The target is the copper chaperone CopZ from an unclassified Massilia: MIHHSLQLASVLDVAGVIKVMDALRAVPGVDAVEAVSGERVVEVRFDQNRTSPQELGTVLARSGYPQQATRHAGGSCCGGCGG

The starting design is a 94-residue minibinder: SSKSDSIDEEKVEEVAEKVAELIGDMLDKGVSEDEAVEAVKDFIKDSDLPEKVKKLLLEIAKEFYKMAKRNGLSRERFERLFTNNFKGAFKNLS

In silico complex, binder last:
């Protein structure tokens, strides 16, 4: 089991917390989900053989709760790897 | 004219904590959603809170109770989620 924190682009409200809980709990291999209104962090514990942080992020984005997509703060012009 | 009085956050948190304990106990006993909502209504009726705070508290209790039963949350996890989420939603209450 891996414990992972997903940081969302926007702050959750109560309805958002419930949607996030339901959406992630529906994913096979997710063991536990915690989210709090007024925050933008979702805590999740999952089986890395059944799912991945990328899959969980995709599920959240489809539910209307995309993650912050920023890779690195310090090296913004380092995009030679094909963008 | 004094409708802009500040809400006593300490009192609100105290009542919310007691409600969390009340509905956590009912979750543990498997009480129906309708009965749990009615118990929360009755409990907060005696509280000296603004009506919109009472309505917010009841709405969050109802929604989180439903979600907790649906997801099989433990009483302790439910109480933590309820308290933290009410506090977050209360900050947005104008």
């Amino acid at each position: 089991m891996i414990h992972h924190s997903l940081q969302l682009a926007s702050v959750l409200d109560v309805a958002g917390v419930i949607k996030v809980m339901d959406a992630l709990r529906a994913v096979p291999g997710v063991d536990a989900v915690e989210a709090v209104s007024g925050e933008r962090v979702v805590e999740v514990r999952f089986d890395q053989n059944r799912t991945s942080p990328q899959e969980l992020g995709t599920v959240l984005a489809r539910s209307g709760y995309p993650q912050q997509a920023t890779r690195h703060a310090g090296g913004s012009c380092c995009g030679g790897c094909g963008g | 004219s004094s409708k802009s009085d500040s809400i006593d956050e300490e009192k609100v948190e105290e009542v919310a904590e007691k409600v969390a304990e009340l509905i956590g106990d009912m979750l543990d006993k498997g009480v129906s959603e309708d009965e749990a909502v009615e118990a929360v209504k009755d409990f907060i009726k005696d509280s000296d809170l603004p009506e919109k705070v009472k309505k917010l508290l009841l709405e969050i209790a109802k929604e989180f109770y439903k979600m907790a039963k649906r997801n099989g949350l433990s009483r302790e996890r439910f109480e933590r989620l309820f308290t933290n989420n009410f506090k977050g939603a209360f900050k947005n209450l104008s």

The site has two parts. A target helix presents the hydrophobic V14, V17, I18 and M21, followed by the charged D22 and R25. Beside it, a strand carrying V33 and E34 runs into the loop from A35 to G38. Broadly, binder helix 3 lies against the target helix, and binder helix 4 covers the strand and loop.

All structures and outcomes here are computed predictions, untested by experiment. Each trial adds mutations to the parent, the best design so far, and is compared with it.

Is E63L+R70L likely to harm binding? Yes, it is predicted to be harmful. On helix 3, L63 keeps the glutamate's packing against target I18 and also reaches V14, while binder N71 gains a hydrogen bond to target R25. However, L70 has no steady contact, whereas the arginine forms a salt bridge with target D22. Losing that charge pair plausibly outweighs the gains, and the parent stays.

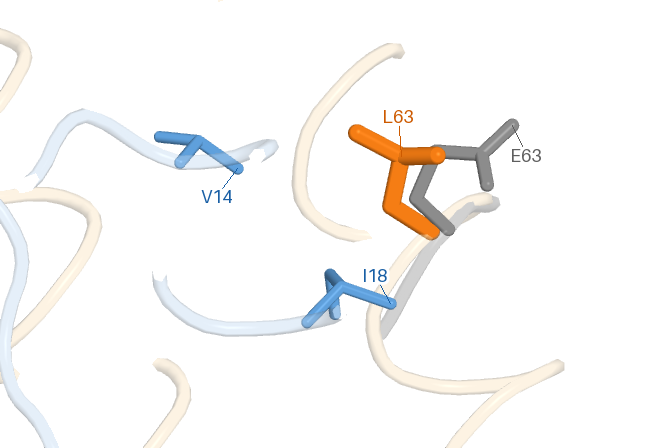
E63L beside target V14 and I18, with the old side chain in gray, the new one in orange and target residues in blue. In every panel, a dashed line is a polar contact in that particular model; only those that persist from model to model count as bonds in the text.

A quick check on I60L+F64V+L81Y: gain, loss or wash? A large predicted loss, so the parent stays. In the parent, binder I60 touches target V14, F64 spreads across V14, V17 and I18, and L81 rests against E34. The variant cannot be placed on the target with confidence, so its contacts are unknown. Shrinking F64 could leave a hydrophobic gap and tyrosine could crowd the strand, but neither idea is tested alone.

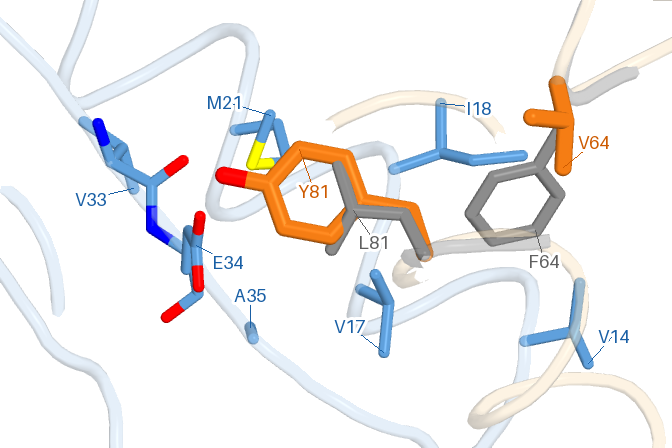
L81Y and F64V laid onto the parent's pose, near target V14, V17, I18, M21 and E34.

What happens to affinity when R70Y+N71Q+N85G is introduced? Predicted affinity falls sharply, and the mutations are dropped. Again there is no reliable pose to inspect. In the parent, binder R70 and N71 both engage target D22, while N85 on helix 4 hydrogen-bonds to S37 and the backbone of A35. Tyrosine lacks arginine's charge, and glycine has no side chain and tends to destabilize helices, so polar anchors on both helices are probably lost together.

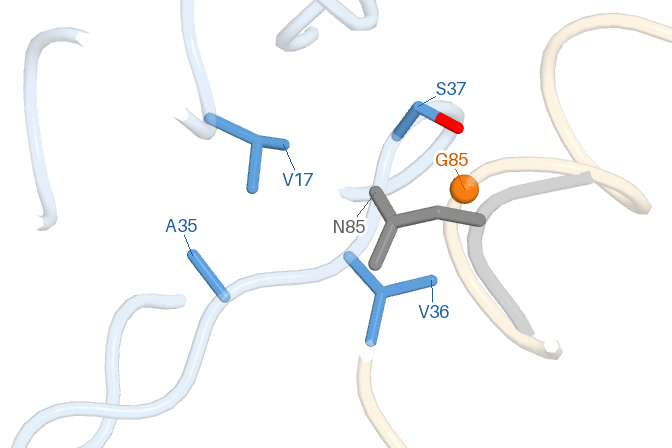
N85G laid onto the parent's pose, near target V17, A35, V36 and S37.

Is I60V+N71Q+N92M something I would regret ordering? No, it improves predicted binding and becomes the parent. Binder Q71 keeps the asparagine's hydrogen bond to target D22 and its packing on R25, though not the backbone bond to R25. Near the end of helix 4, M92 reaches target G38, where N92 has no steady contact.

The smaller V60 only grazes target V14, binder F64 loses V14, and N85 gives up V17 and a backbone bond to S37. The methionine's added reach may more than compensate, although the credit belongs to the set.

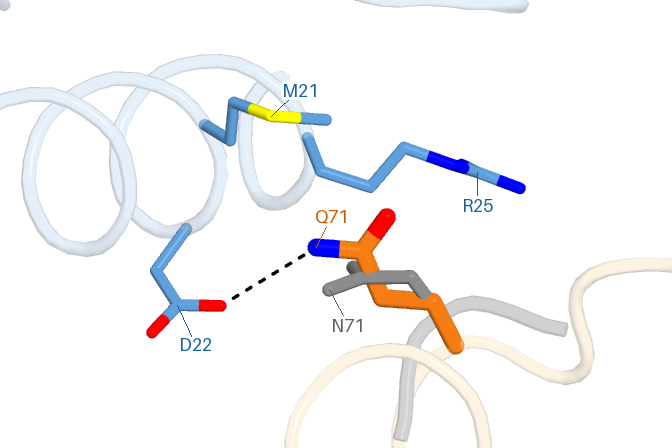
N71Q beside target M21, D22 and R25.

Does M67L+N84K make this binder stickier? Yes, it is modelled as stickier, and both mutations are kept. L67 covers the same target I18 and M21 as the methionine, with a less flexible side chain. On helix 4, K84 preserves the asparagine's packing on target V36 and adds a salt bridge to E34. Binder M92 now touches target D13 as well. Lysine seems well suited here, since its carbon chain can lie on a valine while its charged tip meets an acid.

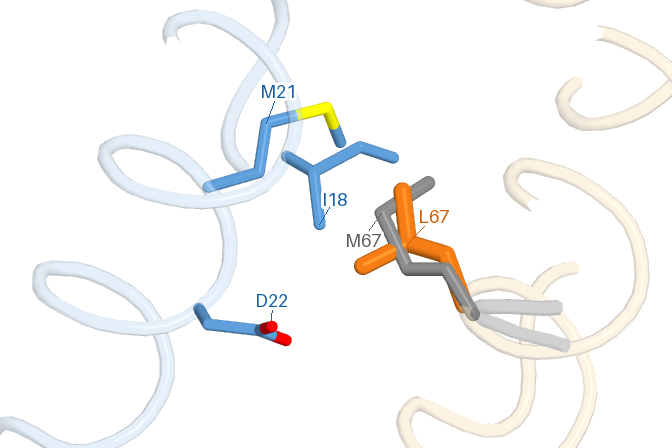
M67L beside target I18, M21 and D22.

Would the S6A+R77F variant bind better or worse than the parent? Better, by prediction, so it takes over. Binder position 6 lies in a loop and has no steady target contact either way. R77, which pairs with target E34 in the starting design, instead hydrogen-bonds to the backbone of V33 in this parent. F77 trades that bond for packing against E34. With binder K84 supplying the positive charge, a ring against the glutamate's carbon atoms may be the better use of this position.

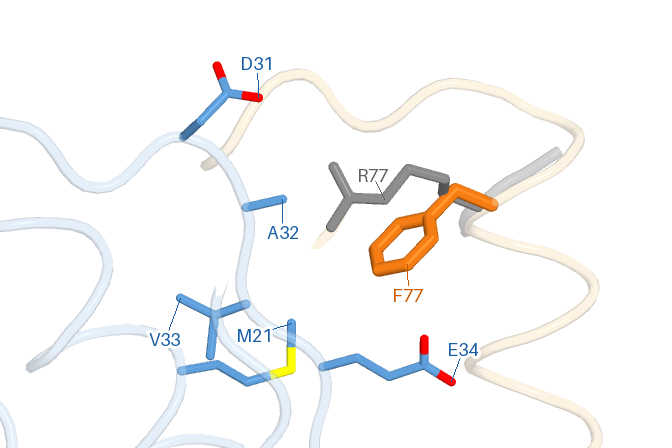
R77F beside target M21 and the stretch from D31 to E34.

Is F64Y+M92E likely to be harmful to binding? Yes, the predicted harm is large, and the parent stands. Binder Y64 keeps the ring's packing on target V17 and I18, and adds both packing and a backbone hydrogen bond at V14. E92, however, loses the methionine's hold on target D13 and G38. Repulsion between glutamate and D13 is a reasonable suspect, though burying the tyrosine hydroxyl could also carry a cost.

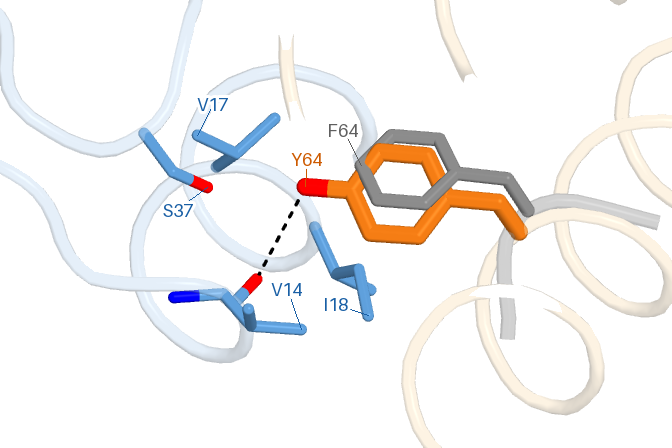
F64Y beside target V14, V17, I18 and S37.

Gain, loss or wash for F64I+Q71T? A large computed loss, and neither mutation is kept. Binder I64 only brushes target I18, where phenylalanine packs on both V17 and I18. T71 loses the hydrogen bond to target D22 and hardly reaches R25. Binder F77 also comes off target E34, although M92 picks up V11. Both replacements are shorter and branch near the backbone, which probably leaves helix 3 unable to reach its partners.

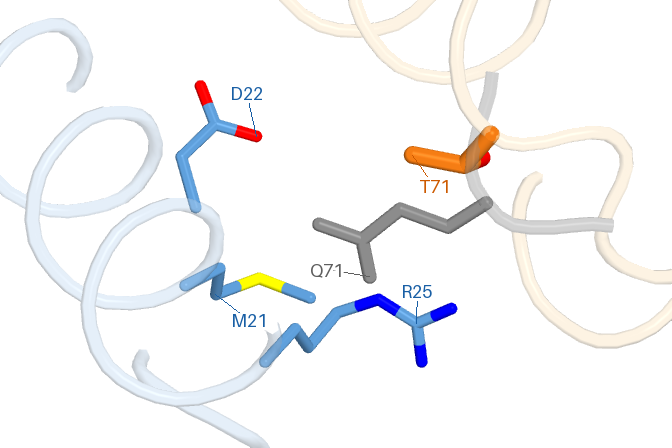
Q71T beside target M21, D22 and R25.

What does F77H+G88Q do to affinity for the target? Predicted affinity drops steeply, so the parent remains. Binder H77 exchanges packing on target E34 for a hydrogen bond to the V33 backbone, the same bond that R77 makes before its replacement. On helix 4, G88 just touches target S37, and Q88 makes only glancing contact with V36, S37 and G38. The ring packing may be worth more than the bond, or glutamine may crowd the loop.

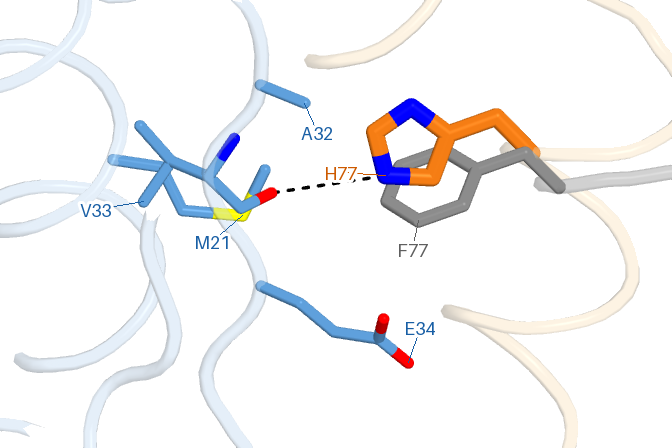
F77H beside target M21, A32, V33 and E34.

Would I regret ordering K11R+E63L? Not really: predicted binding is about unchanged, and the parent is retained. Binder position 11, on helix 1, has no steady target contact with either residue. L63 packs on target I18 just as glutamate does, and binder N85 and A89 gain backbone hydrogen bonds to target S37 without evident benefit. Since E63L is tolerated here, R70L looks the likelier cause of the first trial's loss, although the parent has changed since then.

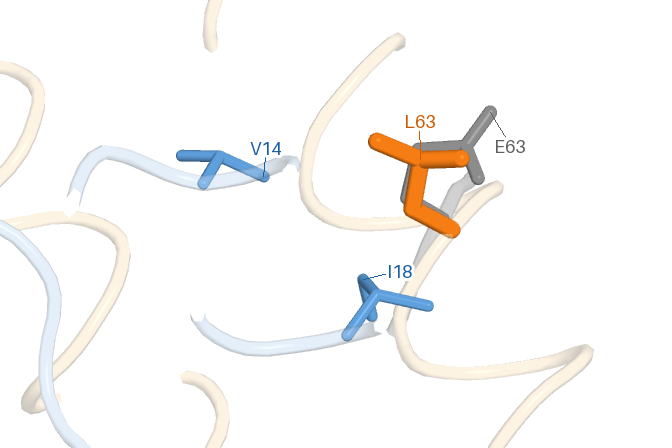
E63L beside target V14 and I18.

Does R70A+A89M+M92L make the binder stickier to the target? No, it is predicted to be far less sticky and is set aside. On helix 4, M89 packs on target D13, V14 and S37, where alanine only skims the latter two. L92 keeps target G38 but loses D13. On helix 3, A70 gives up the salt bridge to target D22, and binder Q71 loses its bond to the same residue. Leaving D22 without these partners may cost more than the added packing returns.

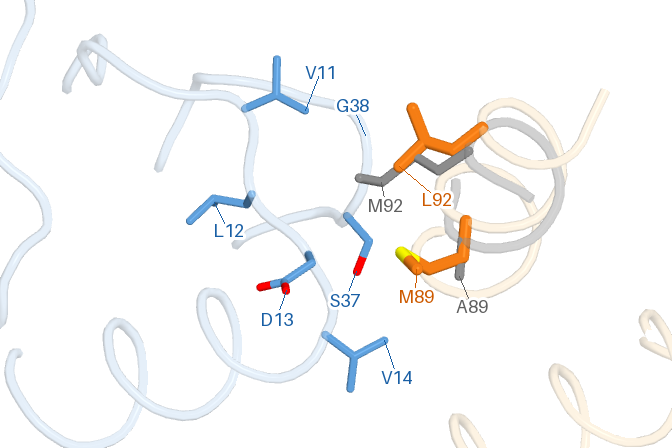
A89M and M92L beside target V11 to V14, S37 and G38.

Would E13M+K91R bind better or worse than the parent? It is predicted to bind better, and it becomes the new parent. Neither binder position 13 on helix 1 nor position 91 on helix 4 has a steady target contact, before or after. The contacts do not explain this gain. An effect on the binder's own fold or overall charge is possible.

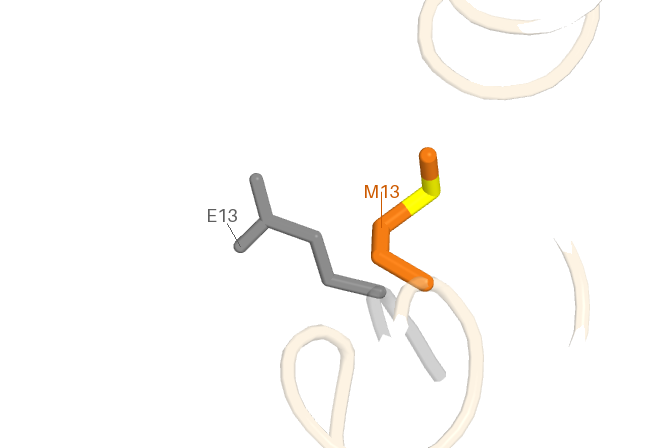
E13M on the binder, with no target residue close enough to be drawn.

Is Q71L+F77V likely to harm binding? Yes, predicted binding is weaker, and the parent stays. Binder L71 still packs on target R25, but its side chain cannot make the glutamine's hydrogen bonds to D22 and the M21 backbone. V77 loses the ring's contact with target E34, which binder L81 now touches instead. Both changes remove interactions, so either could account for the decline.

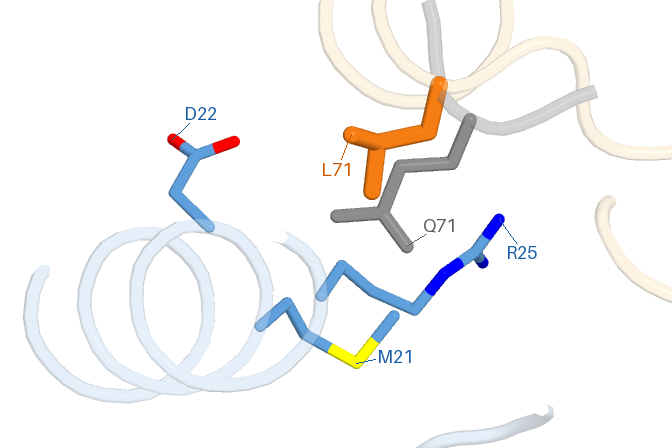
Q71L beside target M21, D22 and R25.

A quick check on F64W+R70K: is it a gain, a loss or a wash? A large predicted loss, and both mutations are discarded. Binder W64 keeps target V17 and I18 and extends to M21. K70 preserves the salt bridge with target D22, but binder Q71 loses its hydrogen bond there. The contacts explain the size of the drop poorly. The larger ring might shift helix 3, or lysine might support the arrangement around D22 less well than arginine.

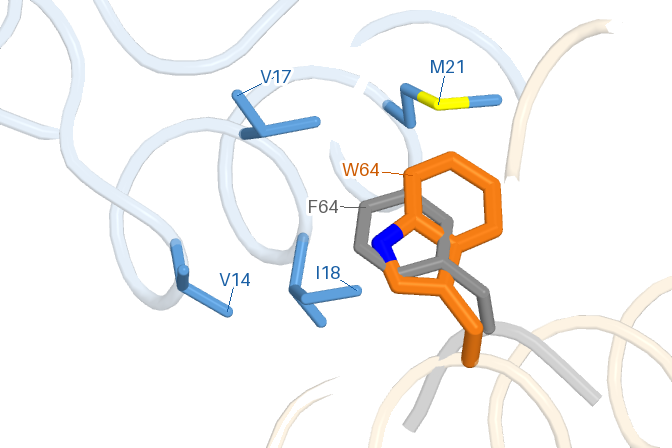
F64W beside target V14, V17, I18 and M21.

What happens to affinity with V40A+F64L? Predicted affinity falls, and the parent is unchanged. Binder position 40, on helix 2, has no steady target contact before or after. L64 loses target V17 and only grazes I18, although binder N85 picks up V17. Leucine seems to underfill the space that phenylalanine occupies, but V40A might also loosen the binder's fold.

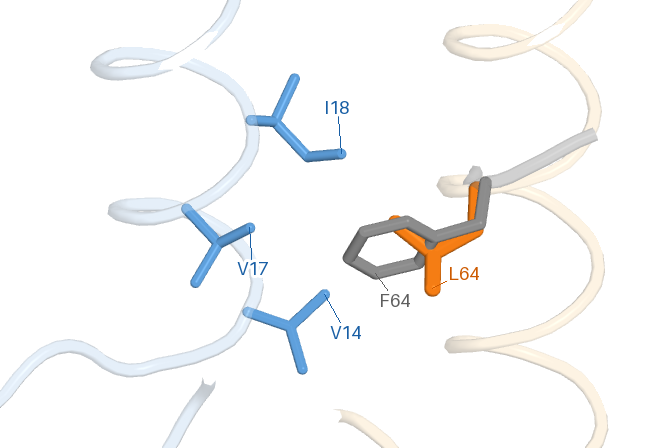
F64L beside target V14, V17 and I18.

Is F43M+K62R an order I would regret? Not really, since predicted binding stays about level, and the parent is kept. Binder positions 43 on helix 2 and 62 on helix 3 have no steady target contact in either version. One swap stays hydrophobic and the other stays positive, which fits the lack of effect.

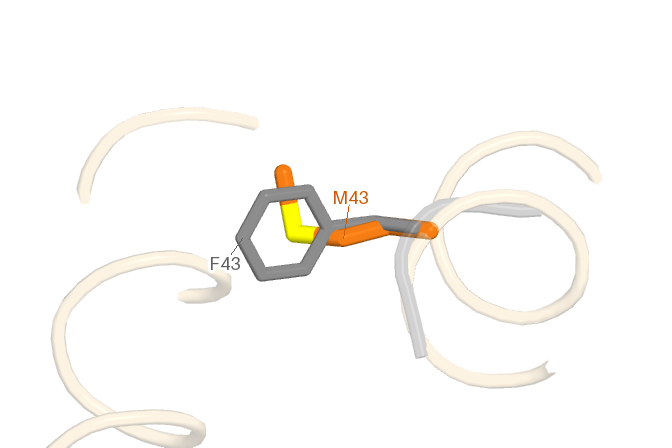
F43M on the binder, with no target residue near enough to be drawn.

The best design overall carries S6A+E13M+I60V+M67L+N71Q+R77F+N84K+K91R+N92M. Its modelled interface is confident, and it is predicted to bind far better than the starting design.

Its sequence is: SSKSDAIDEEKVMEVAEKVAELIGDMLDKGVSEDEAVEAVKDFIKDSDLPEKVKKLLLEVAKEFYKLAKRQGLSREFFERLFTKNFKGAFRMLS

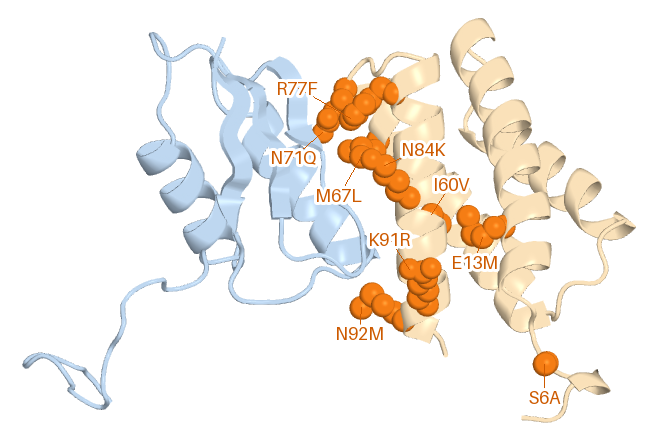
The whole final complex, with the target in pale blue, the binder in pale orange and side chains that differ from the start as orange spheres.

Against the target helix, the predictions favor a hydrophobic patch next to polar anchors. Binder F64 covers target V17 and I18, L67 covers I18 and M21, and L81 adds to the packing on M21. Position 63 accepts glutamate or leucine. Binder R70 supplies the positive charge for target D22, while Q71 offers a long amide that bonds to D22 and lies along R25.

At the target strand and loop, the favored binder has a nonpolar ring at 77 against E34 and a lysine at 84 that pairs with E34 while resting on V36. Binder N85 provides hydrogen bonds to target A35 and S37, and the flexible M92 spreads over target V11, D13 and G38.

The predictions argue against replacing binder F64 with anything tried, smaller or larger, and against leaving target D22 without its partners. They also discourage a small or polar residue at binder 77, glycine at 85 and an acid at 92, near target D13. Every trial combines mutations, so these preferences are inferences, best supported where the same pattern recurs, as it does at binder positions 64 and 70.